# Designing a minibinder for an ArsR/SmtB family metalloregulator

This site on a bacterial ArsR/SmtB family transcription factor poses a mixed chemical problem. Its helices present small aliphatic and polar side chains, while arginines and a strand lie along the edge, so a binder must cover nonpolar surface without stranding polar groups. All structures and effects on binding described here were computed by a model, and none was measured at the bench.

Target sequence: MTPDIFKLHASFCGIFSSDIRLHIMWLLAEEEKTVTELANALNITVANVSQHLSIMRSLGAVSSRREGRVIYYHIANQKFYQGAQLIREGLLEEMEKRLNAVHLEQKITEDETEVEHEQKEILAD

Starting binder, 63 residues: SEEFLKELEEILKNYGIDKDDFIKFMKGGDPETAKWFVEQLKKNPEFLAEELKDQIDEYLAEQ

In silico complex, binder last:
Amino acid sequence: MTPDIFKLHASFCGIFSSDIRLHIMWLLAEEEKTVTELANALNITVANVSQHLSIMRSLGAVSSRREGRVIYYHIANQKFYQGAQLIREGLLEEMEKRLNAVHLEQKITEDETEVEHEQKEILAD
Amino acid sequence: SEEFLKELEEILKNYGIDKDDFIKFMKGGDPETAKWFVEQLKKNPEFLAEELKDQIDEYLAEQ
């Protein structure tokens, strides 16, 4: 029995506090990649990717293998990616609910041509 | 700072990492990233040093 599963879990979830680390997780879900490949895909420096990979590796979210002097990274457990996908799915569903409520409110109070024409008034406030 | 650069060179040298190569690897990066690597190399060099050296070598070979 893990003595303090909530502390372990909270510590691990630190990987989700970075949009770059989430993006790395999605890229690695496609296939294993090197630091350079990740840097090119993210349009950030190799040093920044290296820093994020080190954080993720220290928390057990990614693993690496060596092929000569080249290092390939991969997600350590598929469940980490699946969990991140479920969190994103929930987030997007809640955003969609809010957008639908706004659109319905606009249809009830104004016709479609006024809604398109008057978007500026709503955004200005 | 000059003290930071001295400390950086000493740590990198201990793990066979050329200072100029490290600086090229940090190209365009912010100073906080370089500081982070120095701190991690001080705290847990075995975890990071060999991997960092190989990443630098790979990056420079592709330039």

In the starting complex, binder F25 and M26 in helix 2 and T33, W36 and F37 in helix 3 covered the target helix running from V46 to S58. Binder helix 4 reached target R57, R66, R69 and the neighbouring strand. This design served as the first lead.

## E62L

The E62L mutant scored above the starting design and became the current lead. Near the end of helix 4, leucine lay against target T36 as glutamate had, perhaps suiting the threonine methyl group better. The gain came despite binder D57 losing its salt bridge to target R69 and binder E58 leaving target V70.

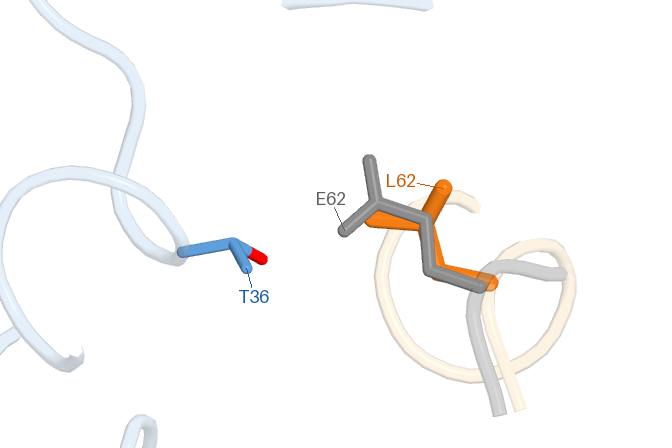
E62L beside target T36, with the old side chain gray, the new one orange and target residues blue. Only one of the repeated predictions is pictured each time, with dashes for its possible hydrogen bonds; the text counts only contacts that most of the models share.

## F37Y/L48M/E58D/L62E

This combination scored above the current lead and replaced it. Binder Y37 kept a ring against target Q51 and added a hydrogen bond to its backbone. Binder E58 had only brushed the target, whereas the shorter D58 settled against target I71 and hydrogen-bonded to its backbone. The restored E62 bonded to target T36, and M48, like the leucine before it, merely grazed target S54.

Nearby, binder E51 traded target Y73 for S54, Q55 gained a bond to the target S50 backbone, and F47 lost its backbone bond to target R57. The new backbone hydrogen bonds plausibly helped, but no single mutation can be credited.

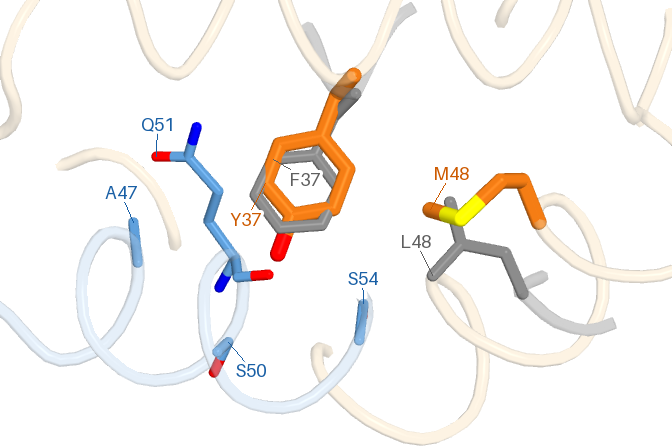
F37Y and L48M with target A47, S50, Q51 and S54.

## D58L

D58L scored far below the current lead. Leucine still touched target I71, but its side chain could not hydrogen-bond to the backbone there. Binder E51 also lost its packing against target R57, and A61 against target R69. This strand edge apparently needed a polar partner more than extra hydrocarbon.

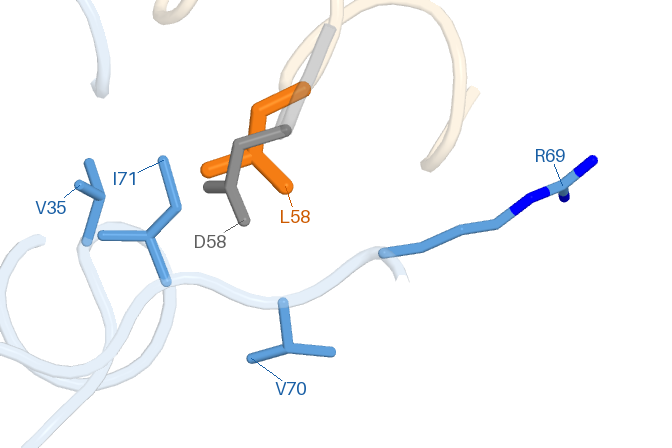
D58L with target V35, R69, V70 and I71.

## F25I

With F25I, the design fell far below the current lead. The phenylalanine in helix 2 had spanned target V46, A47 and S50, and the mutant could not be placed reliably. Isoleucine is hydrophobic too, but probably lacked the reach and flat face to cover this patch.

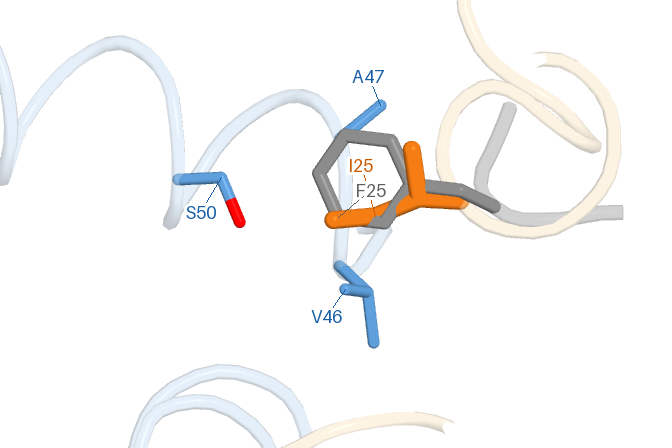
F25I with target V46, A47 and S50.

## K24E/G29A/T33D

These mutations together scored far below the current lead, leaving the binding mode uncertain. Binder K24 had made no lasting contact, and loop residue G29 had only skimmed target T45. Binder T33 had sat against target A47 and Q51, hydrogen-bonding to the latter. Burying a carboxylate there was a plausible cost, though it was not tested alone.

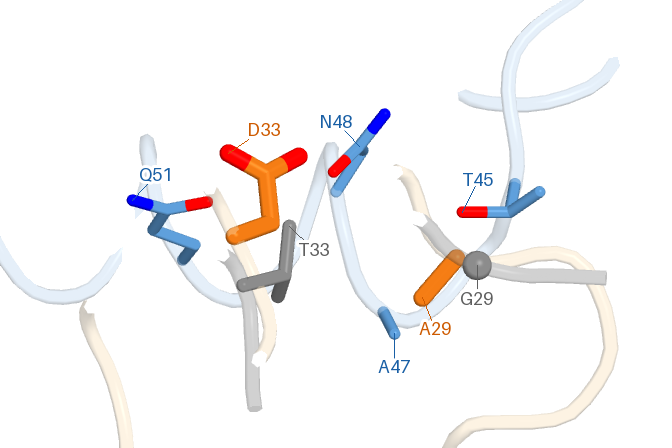
T33D and G29A laid onto the earlier design's pose, with target T45, A47, N48 and Q51.

## F25L/D54P/Q55F

F25L/D54P/Q55F also scored far below the current lead and yielded no trustworthy complex. It removed the binder F25 ring, the D54 salt bridge to target R66, and the Q55 side chain that bonded to target S54 and the S50 backbone. Proline could also have distorted helix 4. Any of these might have sufficed.

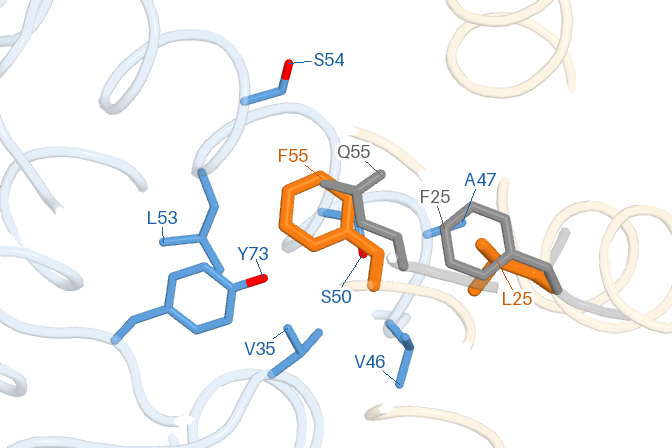
Q55F and F25L with target V46, A47, S50, S54 and Y73.

## L5E/I23D/G29A

The L5E/I23D/G29A mutant scored above the current lead and was carried forward. Binder positions 5 and 23, in helices 1 and 2, had no persistent target contact before or after. A29 lightly touched target A47 and N48 as well as T45, a small extension that does not clearly explain the gain. Its presence here suggested that alanine alone had not sunk K24E/G29A/T33D.

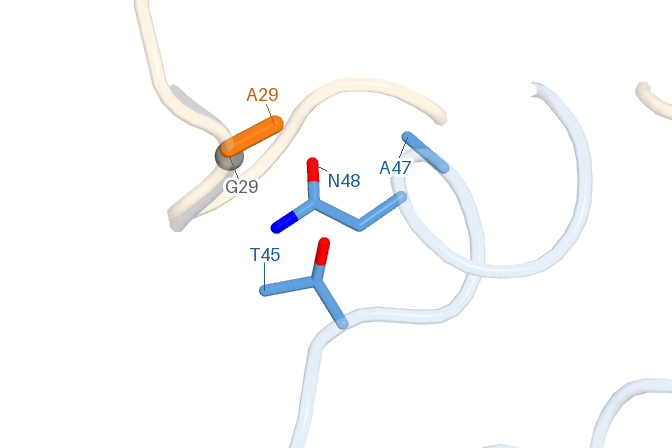
G29A with target T45, A47 and N48.

## T33M

T33M dropped the design far below the current lead. Methionine lay against target A47, N48 and Q51, but the threonine's hydrogen bonds to N48 and Q51 were gone. A small, neutral hydroxyl group seemed to suit these amides better than a long nonpolar chain.

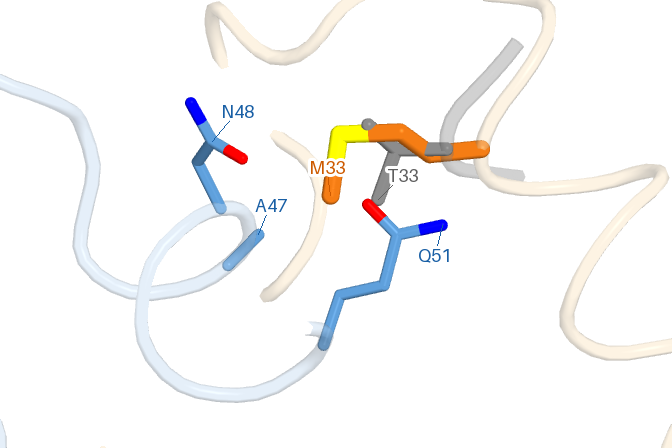
T33M with target A47, N48 and Q51.

## K27P/G28E/Y59F

This mutant scored below the current lead. In the binder loop, P27 rested more fully against target T45 than lysine had, while E28 lost the glycine's faint contact with it. In helix 4, F59 met target V46 just as tyrosine had. The contacts did not account for the decline, although proline and the loss of glycine may have strained the loop.

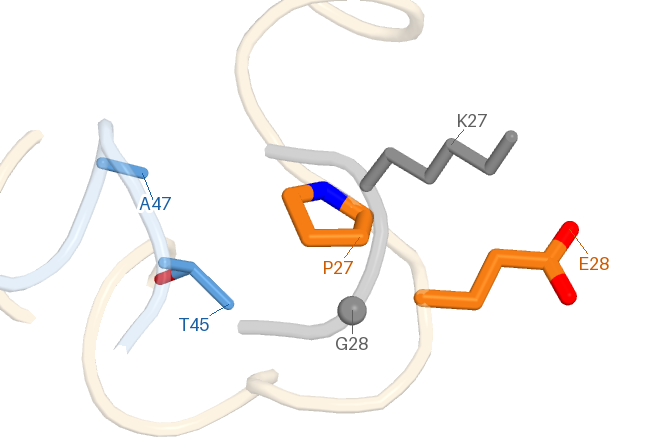
K27P and G28E with target T45 and A47.

## M26L/E51Q/D54W

M26L/E51Q/D54W came in far below the current lead, without a dependable docking arrangement. Binder M26 had covered target A47, E51 had paired with target R57 and bonded to S54, and D54 had paired with target R66. Removing carboxylates from opposite these arginines was a likely penalty, but could not be separated from the added bulk or M26L.

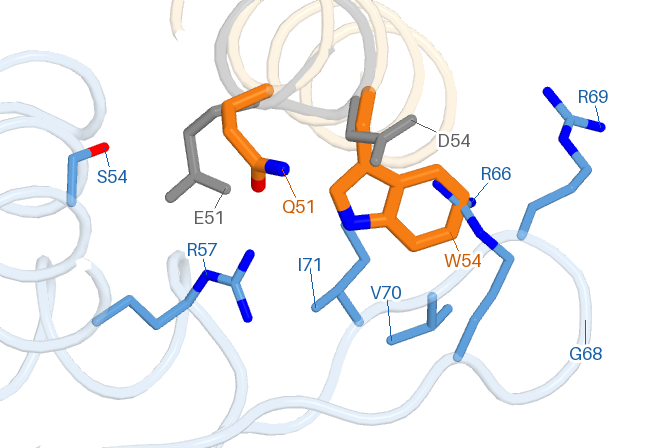
E51Q and D54W laid onto the earlier design's pose, with target S54, R57, R66 and I71.

## F47I

On its own, F47I scored far below the current lead. The phenylalanine in helix 4 had rested against target R57 and S58, whereas isoleucine kept no stable contact. An aromatic face can lie along an arginine side chain, and the shorter, branched residue probably could not reach.

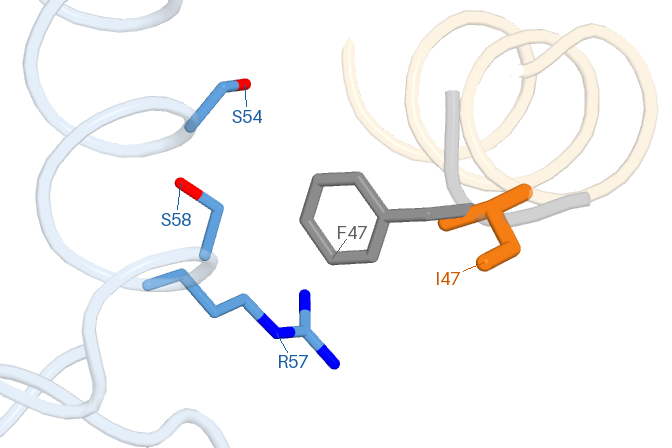
F47I with target S54, R57 and S58.

## Y37Q

Y37Q left the design far below the current lead, and its position on the target became uncertain. Tyrosine had both covered target Q51 and bonded to its backbone. Glutamine can form hydrogen bonds too, so the missing ring or the altered geometry was the likelier problem.

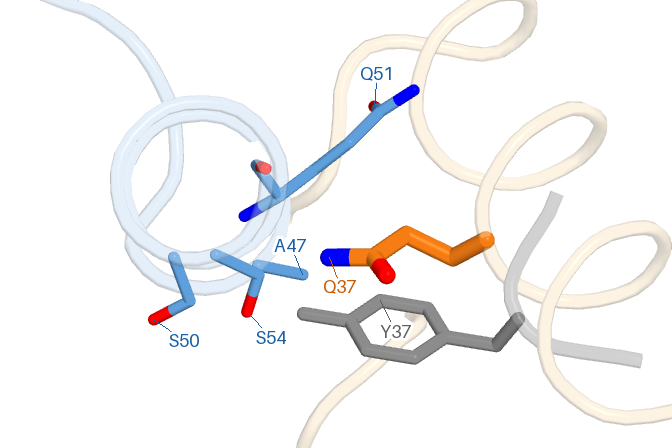
Y37Q laid onto the earlier design's pose, with target A47, S50, Q51 and S54.

## F25E/D58E/E62I

Together, F25E/D58E/E62I scored far below the current lead and gave no convincing placement. The mutant put a charge where binder F25 had covered target V46 and A47, lengthened the residue bonded to target I71, and removed the E62 bond to target T36. F25E was the strongest suspect, since losing that ring had already been costly and earlier leads had carried E58 and L62.

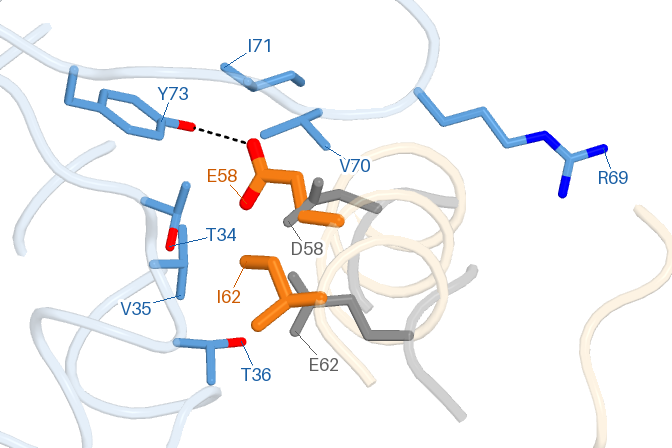
D58E and E62I with target T36, V70, I71 and Y73.

## Q55H/D58Q/E62R

Q55H/D58Q/E62R scored far below the current lead. Binder H55 bonded to target S50 and Y73, replacing the glutamine's bonds to S54 and the S50 backbone. Q58 retained the target I71 backbone bond and leaned on V70, while R62 only grazed target T36.

Binder Y37 gained a bond to the target A47 backbone and D54 reached target I71, but A61 left target R69. These exchanges did not explain so large a drop. Making helix 4 less negative near the target's arginines may have contributed.

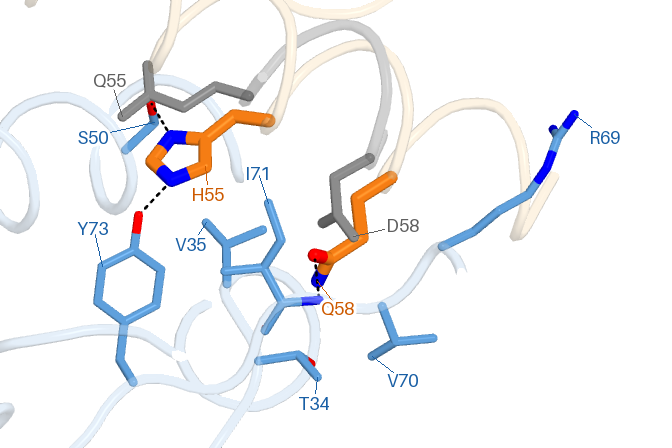
Q55H and D58Q with target S50, V70, I71 and Y73.

## D58N

D58N scored about level with the current lead, which was retained. Asparagine preserved both the packing against target I71 and the hydrogen bond to its backbone. Set beside D58L, this suggested that a short hydrogen-bond acceptor mattered more than negative charge.

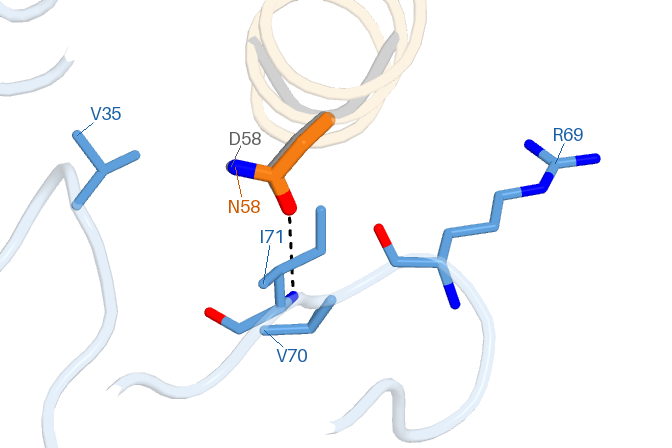
D58N with target V35, R69, V70 and I71.

## W36L/Y37Q/D58M/E62D

This set landed far below the current lead, with no reliable complex. Binder W36 had spread over target Q51, S54 and I55, and the Y37 ring was lost along with it. D58M removed the acceptor facing target I71, and E62D shortened the partner of target T36. Because Y37Q alone had been so damaging, little could be inferred about the others.

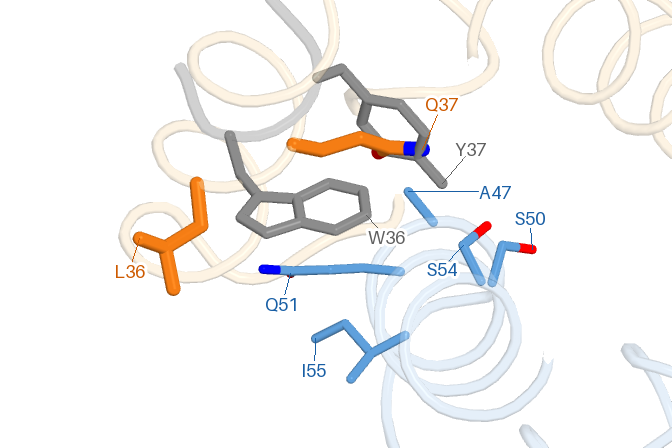
Y37Q and W36L laid onto the earlier design's pose, with target S50, Q51, S54 and I55.

## Y37V

Valine at binder position 37 scored far below the current lead, and the model could not settle on a binding mode. It offered neither the tyrosine's broad contact with target Q51 nor its hydroxyl. Both phenylalanine and tyrosine had supported a complex, so an aromatic ring appeared to be the key feature.

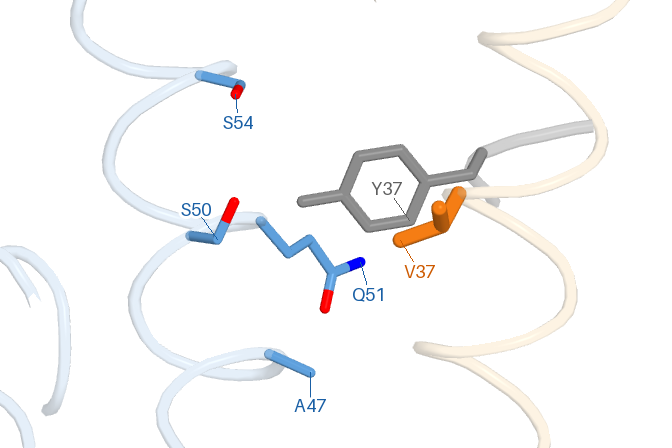
Y37V with target A47, S50, Q51 and S54.

## E62S

The E62S mutant scored above the current lead and took its place. Serine gave up the hydrogen bond to target T36 and only brushed that residue, so the contacts did not explain the gain. Leucine had also improved on glutamate here, suggesting that this peripheral carboxylate was dispensable.

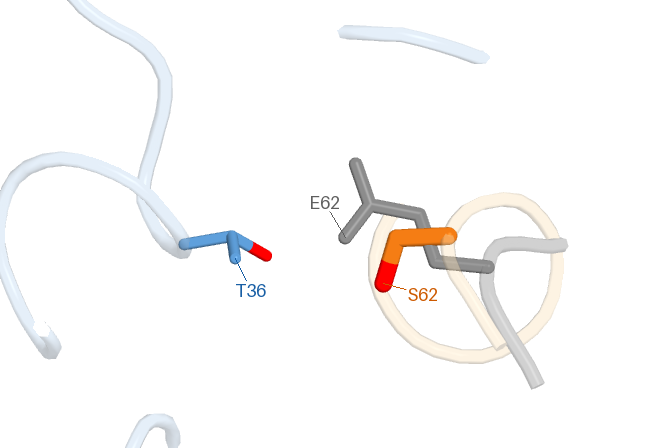
E62S beside target T36.

## What the predictions favor

The best design was the E62S mutant, carrying L5E/I23D/G29A/F37Y/L48M/E58D/E62S relative to the start. It scored far above the starting design, and its interface was predicted with confidence.

Final binder: SEEFEKELEEILKNYGIDKDDFDKFMKGADPETAKWYVEQLKKNPEFMAEELKDQIDDYLASQ

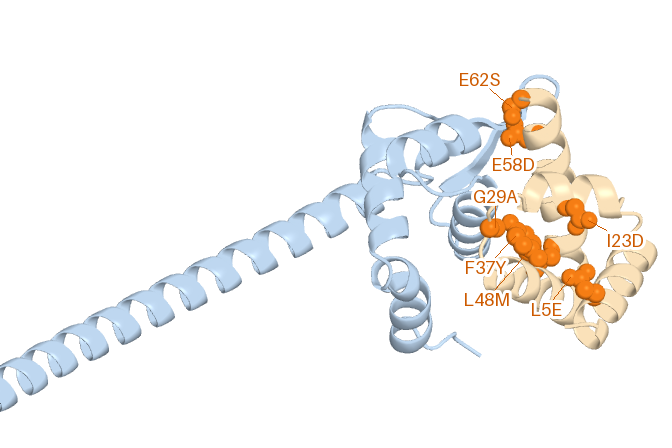
The whole final complex, with the target pale blue, the binder pale orange and side chains that differ from the start as orange spheres.

The predictions favored aromatic coverage of the target helix: binder F25 over target V46, A47 and S50, Y37 against target Q51, and F47 against target R57 and S58. Binder M26, W36 and Y59 completed this surface but were never changed alone. Binder position 33 appeared to need a small, neutral residue such as threonine beside target A47 and Q51, and position 58 a short acceptor, aspartate or asparagine, for the target I71 backbone.

In the final model, binder E51 paired with target R57, D54 with R66, and D57 with R66 and R69, while binder Q55 bonded to target S50 and S54. This network looked worth keeping, although its members were not tested individually. Binder position 62 accepted quite different side chains. The changes most clearly disfavored for predicted binding were replacing the rings at 25, 37 or 47 with nonaromatic residues, and putting larger nonpolar side chains at 33 or 58.